The target is a PqqD family protein from a Clostridiales bacterium: MKIKNGFILSRVGDDMVAVATGELSGEFSNLIVLNSVGTFLWEKLSAEGGADAESLASAVLEEYEIDEKTARADISVFLDRLSAAGILEN

The starting antibody Fv, numbered sequentially along each chain, is: VH: QVQLQESGGGLVQPRGSLKLSCAASGFTFSDYNMNWVRQAPGKGLEWVARILIKFFSLATYYADSVRDRFTISRDDSQSMLYLQMNNLKTEDTGIYYCVRDRRRDNPAYWGQGTTLTVSS VL: DIQLTQSPSSLAVSAGEKVTMNCKSSQNLLYSSIKKNVLAWYRQKPGQSPKLLIYWASTRASGVPDRFTGSGSGTDFTLTISSVQAEDLAVYYCKQYDGIHTFGGGTKLEIK

This is the structural model for those sequences.
């Protein structure tokens, strides 16, 4: 899974905002607001080769003192939101 | 500089109620899971409650000893952690610590605590 | 619920001696996905708030002296102080952090 090319990240206060540029701006007129965890995951999904749900879960477990069940569930919700919004490609 | 400052402790009668507060500064409060931990006089540490960050749906967890009597909450806009305590018992007496979870290389941090005494 | 049993409950040693204390969990604390155990060690000096010493069973927190070593995996964990110093007078707690948190009953270390 990978974030579609054409998004840029900008800092707005304590949050990050993902903004579509170029041809994507016609599909994505809304700002995508990311908190620190969302930004952390977005950056991994934007990296070369993208990321899968397992590698994202492992990264969250190392970053936070959180149980595996909660980590996997919340990452699944995050990825479902990105997928439903058409932001992800395979 | 990380700071956690608990307040709201005091003397309360059994079956009474009290709300503890914890003011956080020196870090991005909304990025950290938070806890209350207590210690009865001369006794060991007892974890009481935990609230996760918004990304984890602000999920809450409670020790069995306080379930249905205590409510943990947070206000990220004011960098505040709270513990509402109802139907207090004498065994709830102790020092209550506000505790920030470890996050990666940022260590867990403990406040100085606030004292609750439940006595008739 | 996960229970943590610490032993011994107390001990007294002379400065310079090696100290070993144990923590046994009722459930496996190894997260296979990251190959790390969700167990921490805390030190509470008299009249002070607890301080984190060790996390992931064996990772020393910043500023913790090298004489403190955490070891073990799964259900059996050990904190070792290689050469005890006077300032090590404290109660030592293990903690598991798999969802809910649980503290052990503590091991009180006294210096003769």
């Amino acid at each position: 899974m990978k974030i579609k090319n054409g998004f840029i990240l900008s800092r707005v206060g304590d949050d990050m905002v993902a903004v579509a540029t170029g041809e994507l701006s016609g599909e994505f007129s809304n700002l995508i607001v990311l908190n620190s965890v969302g930004t952390f995951l977005w950056e991994k999904l934007s990296a070369e080769g993208g990321a899968d749900a397992e590698s994202l879960a492992s990264a969250v477990l190392e970053e936070y003192e959180i149980d595996e069940k909660t980590a996997r569930a919340d990452i699944s919700v995050f990825l479902d939101r990105l997928s439903a919004a058409g932001i992800l490609e395979n | 500089q990380v700071q956690l400052q608990e307040s709201g402790g005091g003397l309360v009668q059994p079956r009474g109620s009290l709300k503890l507060s914890c003011a956080a500064s020196g870090f991005t409060f909304s990025d950290y899971n938070m806890n209350w931990v207590r210690q009865a006089p001369g006794k060991g540490l007892e974890w009481v409650a935990r609230i996760l960050i918004k990304f984890f749906s602000l999920a809450t967890y409670y020790a069995d000893s306080v379930r249905d009597r205590f409510t943990i909450s947070r206000d990220d806009s004011q960098s505040m952690l709270y513990l509402q305590m109802n139907n207090l018992k004498t065994e709830d007496t102790g020092i209550y610590y506000c505790v920030r979870d470890r996050r990666r290389d940022n260590p867990a941090y403990w406040g100085q605590g606030t004292t609750l005494t439940v006595s008739s | 619920d996960i229970q943590l049993t610490q032993s011994p409950s107390s001990l007294a040693v002379s400065a310079g001696e090696k100290v070993t204390m144990n923590c046994k969990s009722s459930q496996n604390l190894l997260y296979s996905s990251i190959k790390k155990n969700v167990l921490a060690w805390y030190r509470q000096k008299p009249g002070q708030s607890p301080k984190l010493l060790i996390y992931w069973a064996s990772t020393r927190a910043s500023g913790v002296p090298d004489r403190f070593t955490g070891s073990g995996s799964g259900t059996d964990f050990t904190l070792t102080i290689s050469s005890v110093q006077a300032e090590d007078l404290a109660v030592y707690y293990c903690k598991q952090y798999d969802g809910i948190h649980t503290f052990g009953g503590g091991t009180k270390l006294e210096i003769k």

All structures and binding effects here are computed estimates, not measurements.

The first variant is VH Asn33→Gln/VH Arg104→Lys/VL Ser33→Thr. On the target, the original residues respectively graze Tyr64 and Glu65, salt-bridge Glu63, and hydrogen-bond Glu68. The prediction is essentially unchanged binding, so the starting design remains the parent sequence. VL Thr33 adds contacts with target Ser58, Leu61 and Arg72, perhaps offsetting the lost salt bridge.

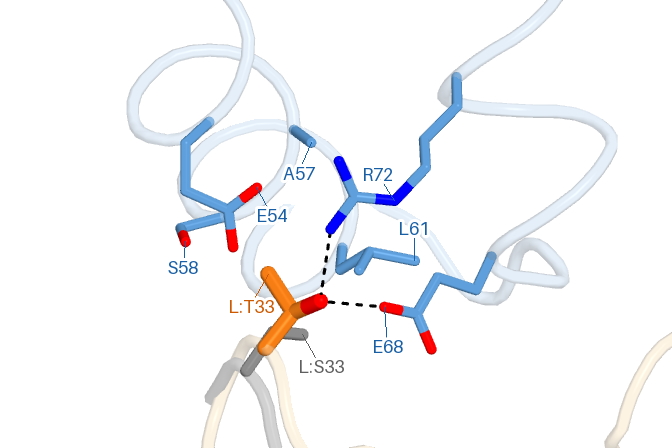
VL Ser33→Thr, with the old side chain gray, the new one orange, and target residues including Ser58, Leu61, Glu68 and Arg72 blue. Each close-up shows one of several predicted models, with close polar atoms joined by dashes; only those that persist from model to model count as bonds in the text.

VH Ile53→Asn/VL Tyr31→Ile replaces an isoleucine against target Tyr64 and a tyrosine across target Leu61, Asp67 and Glu68. This sequence is predicted to bind more loosely and is dropped. Both replacements scarcely reach the target, suggesting that lost packing is responsible.

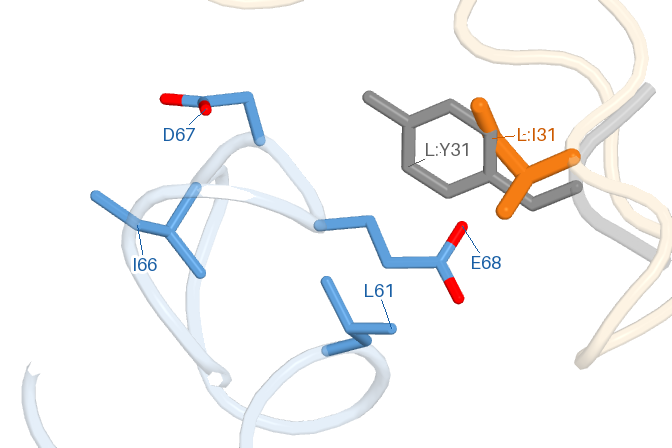
VL Tyr31→Ile beside target Leu61, Asp67 and Glu68.

In VL Tyr97→Arg/VL Gly99→Glu, the original tyrosine rests on target Glu65 and the glycine grazes Asp67. Against the parent sequence, the variant likely ties on predicted binding and is not kept. VL Arg97 salt-bridges target Glu65, but VL Glu99 faces the similarly negative Asp67, so attraction and repulsion may cancel.

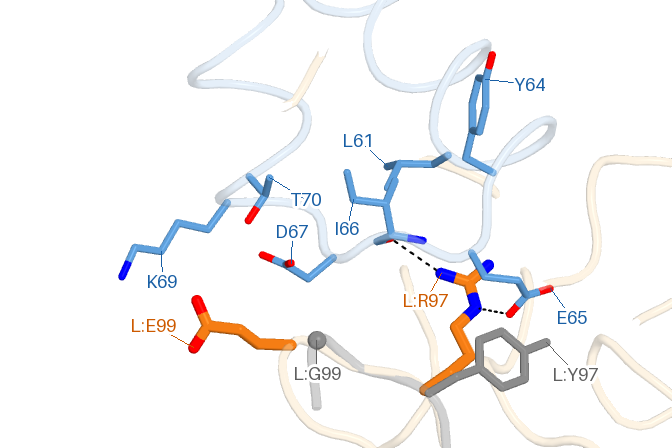
VL Tyr97→Arg/VL Gly99→Glu near target Glu65, Ile66 and Asp67.

VH Asp101→Ala/VL Gly99→Gln changes the same glycine and an aspartate close to target Glu65. Assessed for binding, it is predicted to be stronger and becomes the parent sequence. VH Ala101 packs against target Glu65, and VL Gln99 hydrogen-bonds target Asp67. Meeting these acids with neutral groups plausibly outweighs the loss of a salt bridge from VH Arg102.

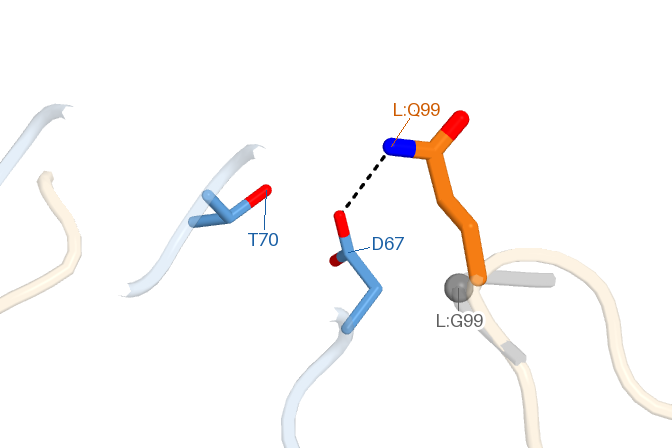
VL Gly99→Gln beside target Asp67 and Thr70.

Next comes VH Asn33→Arg/VH Phe56→Leu/VH Arg102→Lys. On the target, the asparagine now hydrogen-bonds the Glu65 backbone, the phenylalanine contacts Val60, Tyr64, Ile66, Thr70 and Asp74, and the arginine skims Glu62 through Glu65. The prediction is greatly reduced binding, and the variant is discarded. No reliable binding arrangement emerges, so contacts cannot explain the loss.

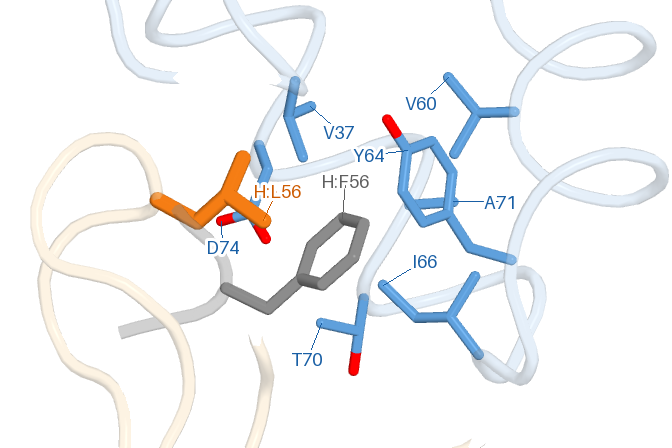
VH Phe56→Leu among target Val60, Tyr64, Ile66, Thr70 and Asp74.

VH Ala101→Thr/VH Asn106→Ser/VL Gln99→Glu alters the new partners of target Glu65 and Asp67, plus an asparagine without lasting contact. This sequence is expected to bind far more loosely and is rejected. Although VH Thr101 hydrogen-bonds target Glu65, VH Phe56 loses target Tyr64. Repulsion between VL Glu99 and target Asp67 may contribute, this time without VL Arg97 to compensate.

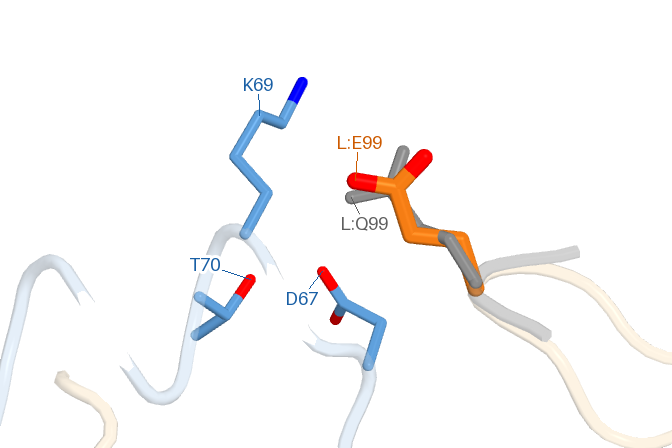
VL Gln99→Glu near target Asp67, Lys69 and Thr70.

In VH Ser57→Phe/VH Arg103→Ile/VL Tyr31→Ser, the original serine grazes target Asp74, the arginine salt-bridges Glu63 and hydrogen-bonds Tyr64, and the tyrosine covers Leu61, Asp67 and Glu68. Against the parent sequence, which stays, the variant loses heavily on predicted binding. Its placement is uncertain, so blaming the missing arginine or ring is conjecture.

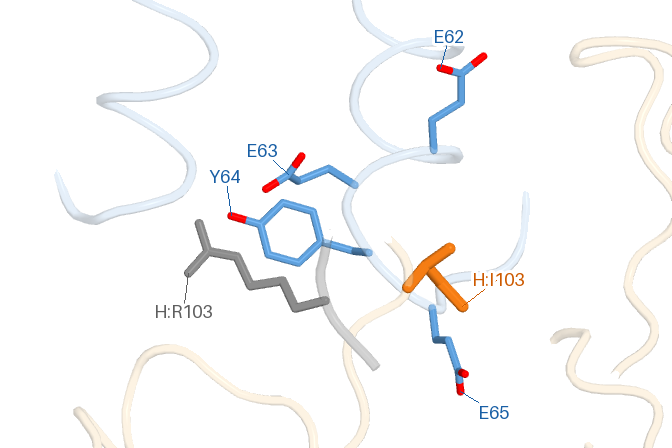
VH Arg103→Ile, laid onto the earlier design's pose, near target Glu63 and Tyr64.

VH Phe55→Leu/VH Arg104→Tyr/VL Tyr97→Glu replaces a ring nestled among target Val37, Leu41 and Phe78, along with partners of target Glu63 and Glu65. Modelled against the target, the variant binds less strongly and is set aside. VH Leu55 misses target Leu41 and Phe78, VH Tyr104 cannot form a salt bridge, and VL Glu97 brings negative charge beside target Glu65. Each could contribute.

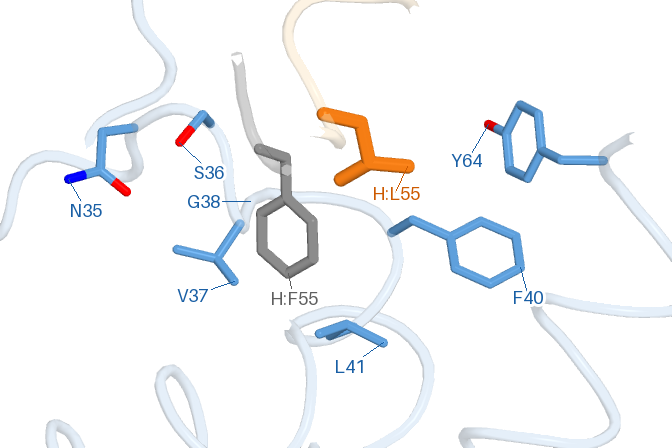
VH Phe55→Leu near target Val37, Leu41 and Tyr64.

VH Phe55→Met/VH Phe56→Tyr/VL Tyr97→His changes both phenylalanines on the target's hydrophobic surface and the tyrosine on its Glu65. The prediction is much weaker binding, leaving the parent sequence unchanged. VH Met55 loses target Leu41 and Phe78, while VH Tyr56 loses target Val60 and Tyr64. Poorer hydrophobic burial is a likely cause.

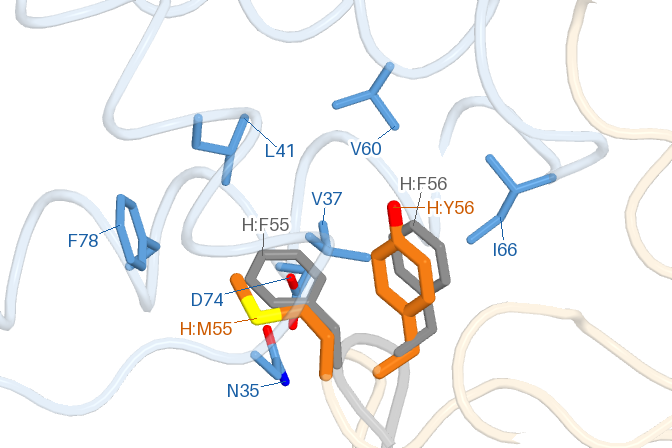
VH Phe55→Met/VH Phe56→Tyr among target Leu41, Val60, Ile66 and Phe78.

In VH Phe55→Trp/VH Arg103→Gln/VL Ser33→Phe, the outgoing residues respectively occupy the target's Phe78 patch, engage Glu63 and Tyr64, and hydrogen-bond Glu68. This sequence is predicted to bind more loosely and is dropped. Both new rings pack extensively, but the replaced polar bonds disappear and VL Tyr31 loses target Leu61 and Asp67. Added bulk apparently does not compensate.

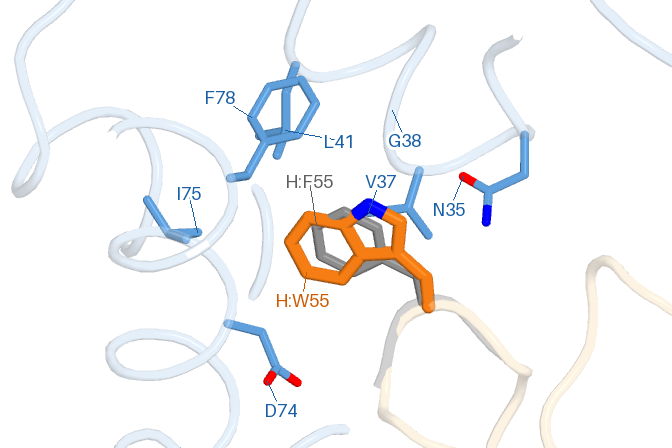
VH Phe55→Trp among target Val37, Leu41, Ile75 and Phe78.

VH Ile53→Val/VH Arg104→Lys/VL Ser33→Thr changes residues touching target Tyr64, Glu63 and Glu68, respectively. Against the parent sequence, it likely wins on predicted binding and is carried forward. VL Thr33 packs against target Ser58 and Leu61 and hydrogen-bonds Glu68 and Arg72. VH Lys104 keeps the backbone bond to target Glu63 without the salt bridge, and VH Val53 only brushes target Val37. Threonine's methyl and hydroxyl seem suited to this mixed surface, but the first variant shares two of these mutations and only ties, so context apparently matters.

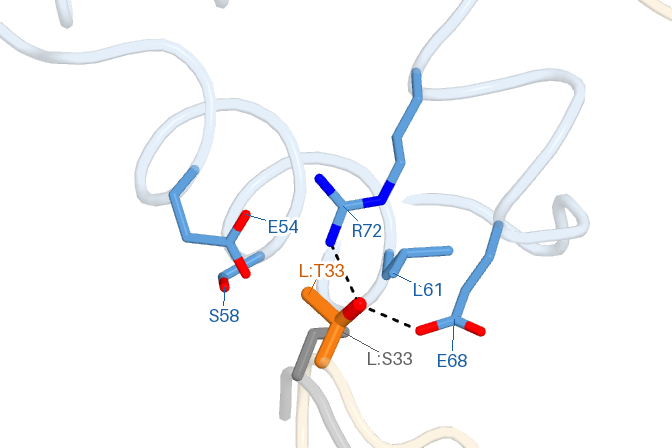
VL Ser33→Thr beside target Ser58, Leu61, Glu68 and Arg72.

VH Phe55→Tyr/VH Phe56→Leu/VL Tyr31→Asn exchanges rings whose target partners include Leu41, Ile66 and Leu61, respectively. When binding is computed, the variant is weaker and is not retained. Those contacts all vanish, probably costing more than is gained by a hydrogen bond from VL Asn31 to target Glu68 and a salt bridge from VH Arg50 to target Asp67.

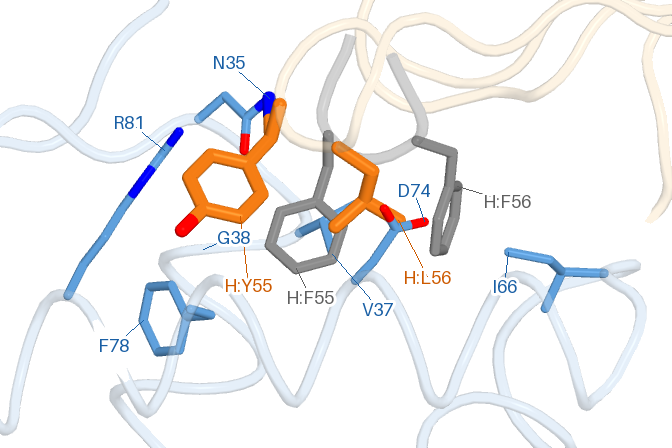
VH Phe55→Tyr/VH Phe56→Leu near target Val37, Ile66, Asp74 and Phe78.

In VH Asn33→Arg/VH Leu52→Tyr/VH Phe56→Leu, the original asparagine bonds to the target's Glu65 backbone, and both other residues touch its Ile66. The prediction is sharply reduced binding, so the parent sequence stands. VH Arg33 and VH Tyr52 both reach target Ile66, but VH Leu56 retains only target Asp74. Leucine may be too small to replace the ring.

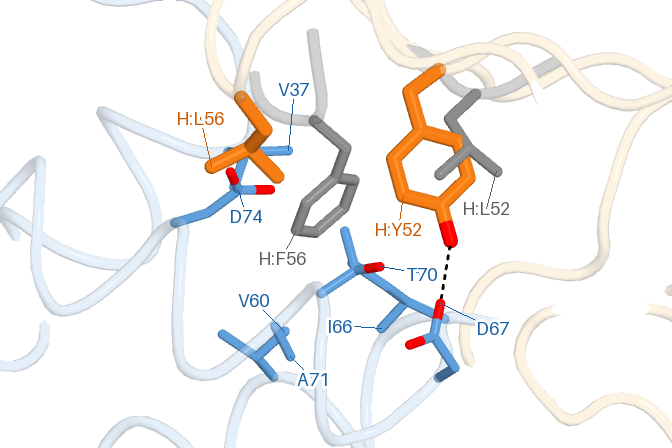
VH Leu52→Tyr/VH Phe56→Leu near target Ile66, Asp67, Thr70 and Asp74.

VH Asn33→Gln/VH Arg102→Gln/VH Asn106→Arg replaces that same backbone partner, an arginine skimming target Leu61 through Glu65, and an asparagine lacking stable contact. This sequence is predicted to bind more tightly and becomes the parent sequence. VH Gln33 gives up the hydrogen bond, but VH Arg106 salt-bridges target Glu63, while target Glu65 gains packing from VH Gln102 and a salt bridge from VH Arg50. Better placement of positive charge may explain the gain.

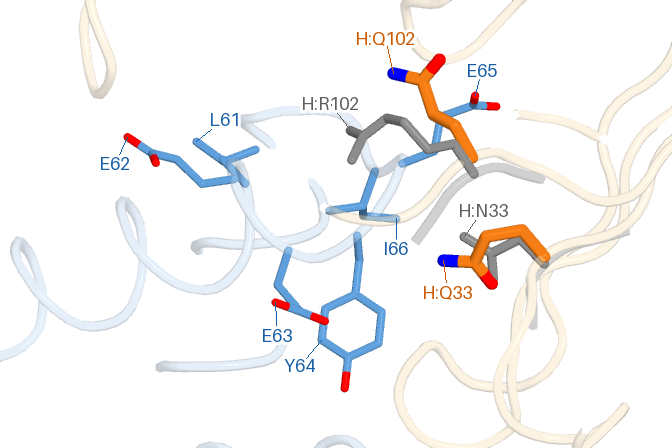
VH Asn33→Gln/VH Arg102→Gln near target Glu63, Glu65 and Ile66.

VH Asn35→Ala/VH Ala101→Ser/VL Tyr31→Leu alters two neighbors of target Glu65 and the ring spanning target Leu61, Asp67 and Glu68. Against the parent sequence, it is expected to lose badly on binding and is discarded. VH Ser101 hydrogen-bonds target Glu65, but VH Arg50 loses its salt bridge and VL Leu31 merely grazes target Leu61. Both losses probably matter.

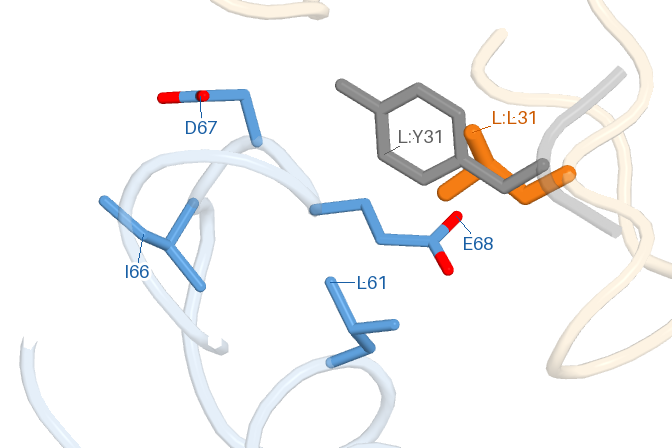
VL Tyr31→Leu beside target Leu61, Asp67 and Glu68.

VH Val53→Lys/VL Tyr31→Arg/VL Ser32→Thr changes the same ring, a valine brushing target Val37, and a serine whose backbone bonds to target Glu68. Assessed for binding, the variant is predicted to be far weaker and is rejected. VH Lys53 hydrogen-bonds target Ser36, and VL Arg31 still reaches target Leu61 and Asp67. However, both mutated VL positions lose target Glu68 and VH Arg106 loses its salt bridge, which may account for the decline.

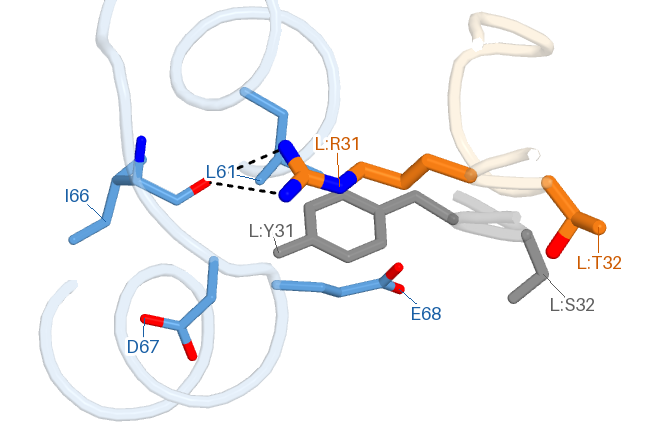
VL Tyr31→Arg/VL Ser32→Thr near target Leu61, Ile66, Asp67 and Glu68.

The best design, predicted to bind far better than the start, carries VH Asn33→Gln/Ile53→Val/Asp101→Ala/Arg102→Gln/Arg104→Lys/Asn106→Arg and VL Ser33→Thr/Gly99→Gln: VH: QVQLQESGGGLVQPRGSLKLSCAASGFTFSDYQMNWVRQAPGKGLEWVARILVKFFSLATYYADSVRDRFTISRDDSQSMLYLQMNNLKTEDTGIYYCVRAQRKDRPAYWGQGTTLTVSS VL: DIQLTQSPSSLAVSAGEKVTMNCKSSQNLLYSTIKKNVLAWYRQKPGQSPKLLIYWASTRASGVPDRFTGSGSGTDFTLTISSVQAEDLAVYYCKQYDQIHTFGGGTKLEIK

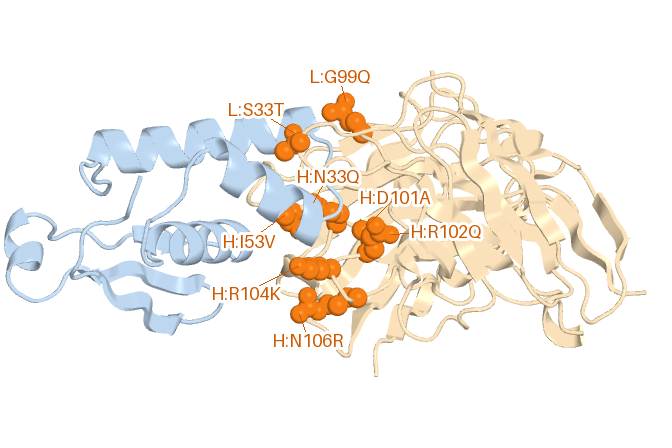
The final complex, with the target pale blue, the binder pale orange, and side chains that differ from the start as orange spheres.

For this target, the predictions favor aromatic packing around a well-matched acidic stretch. VH Phe55 covers target Val37, Leu41 and Phe78, VH Phe56 covers target Ile66, Thr70 and Asp74, and VL Tyr31 spans target Leu61, Asp67 and Glu68. Arginines at VH 50, 103 and 106 pair with target Glu65 or Glu63. Neutral residues appear to suit the remaining close contacts: a small alanine at VH 101, glutamine at VL 99, and threonine at VL 33 for both packing and hydrogen bonding.

The predictions discourage acidic side chains at VH 101, VL 97 or VL 99, beside target Glu65 and Asp67. Every variant replacing VH Arg103 or one of the three rings also fares worse, even when another aromatic is substituted. Because the mutations always come in groups, these preferences remain inferences rather than isolated effects.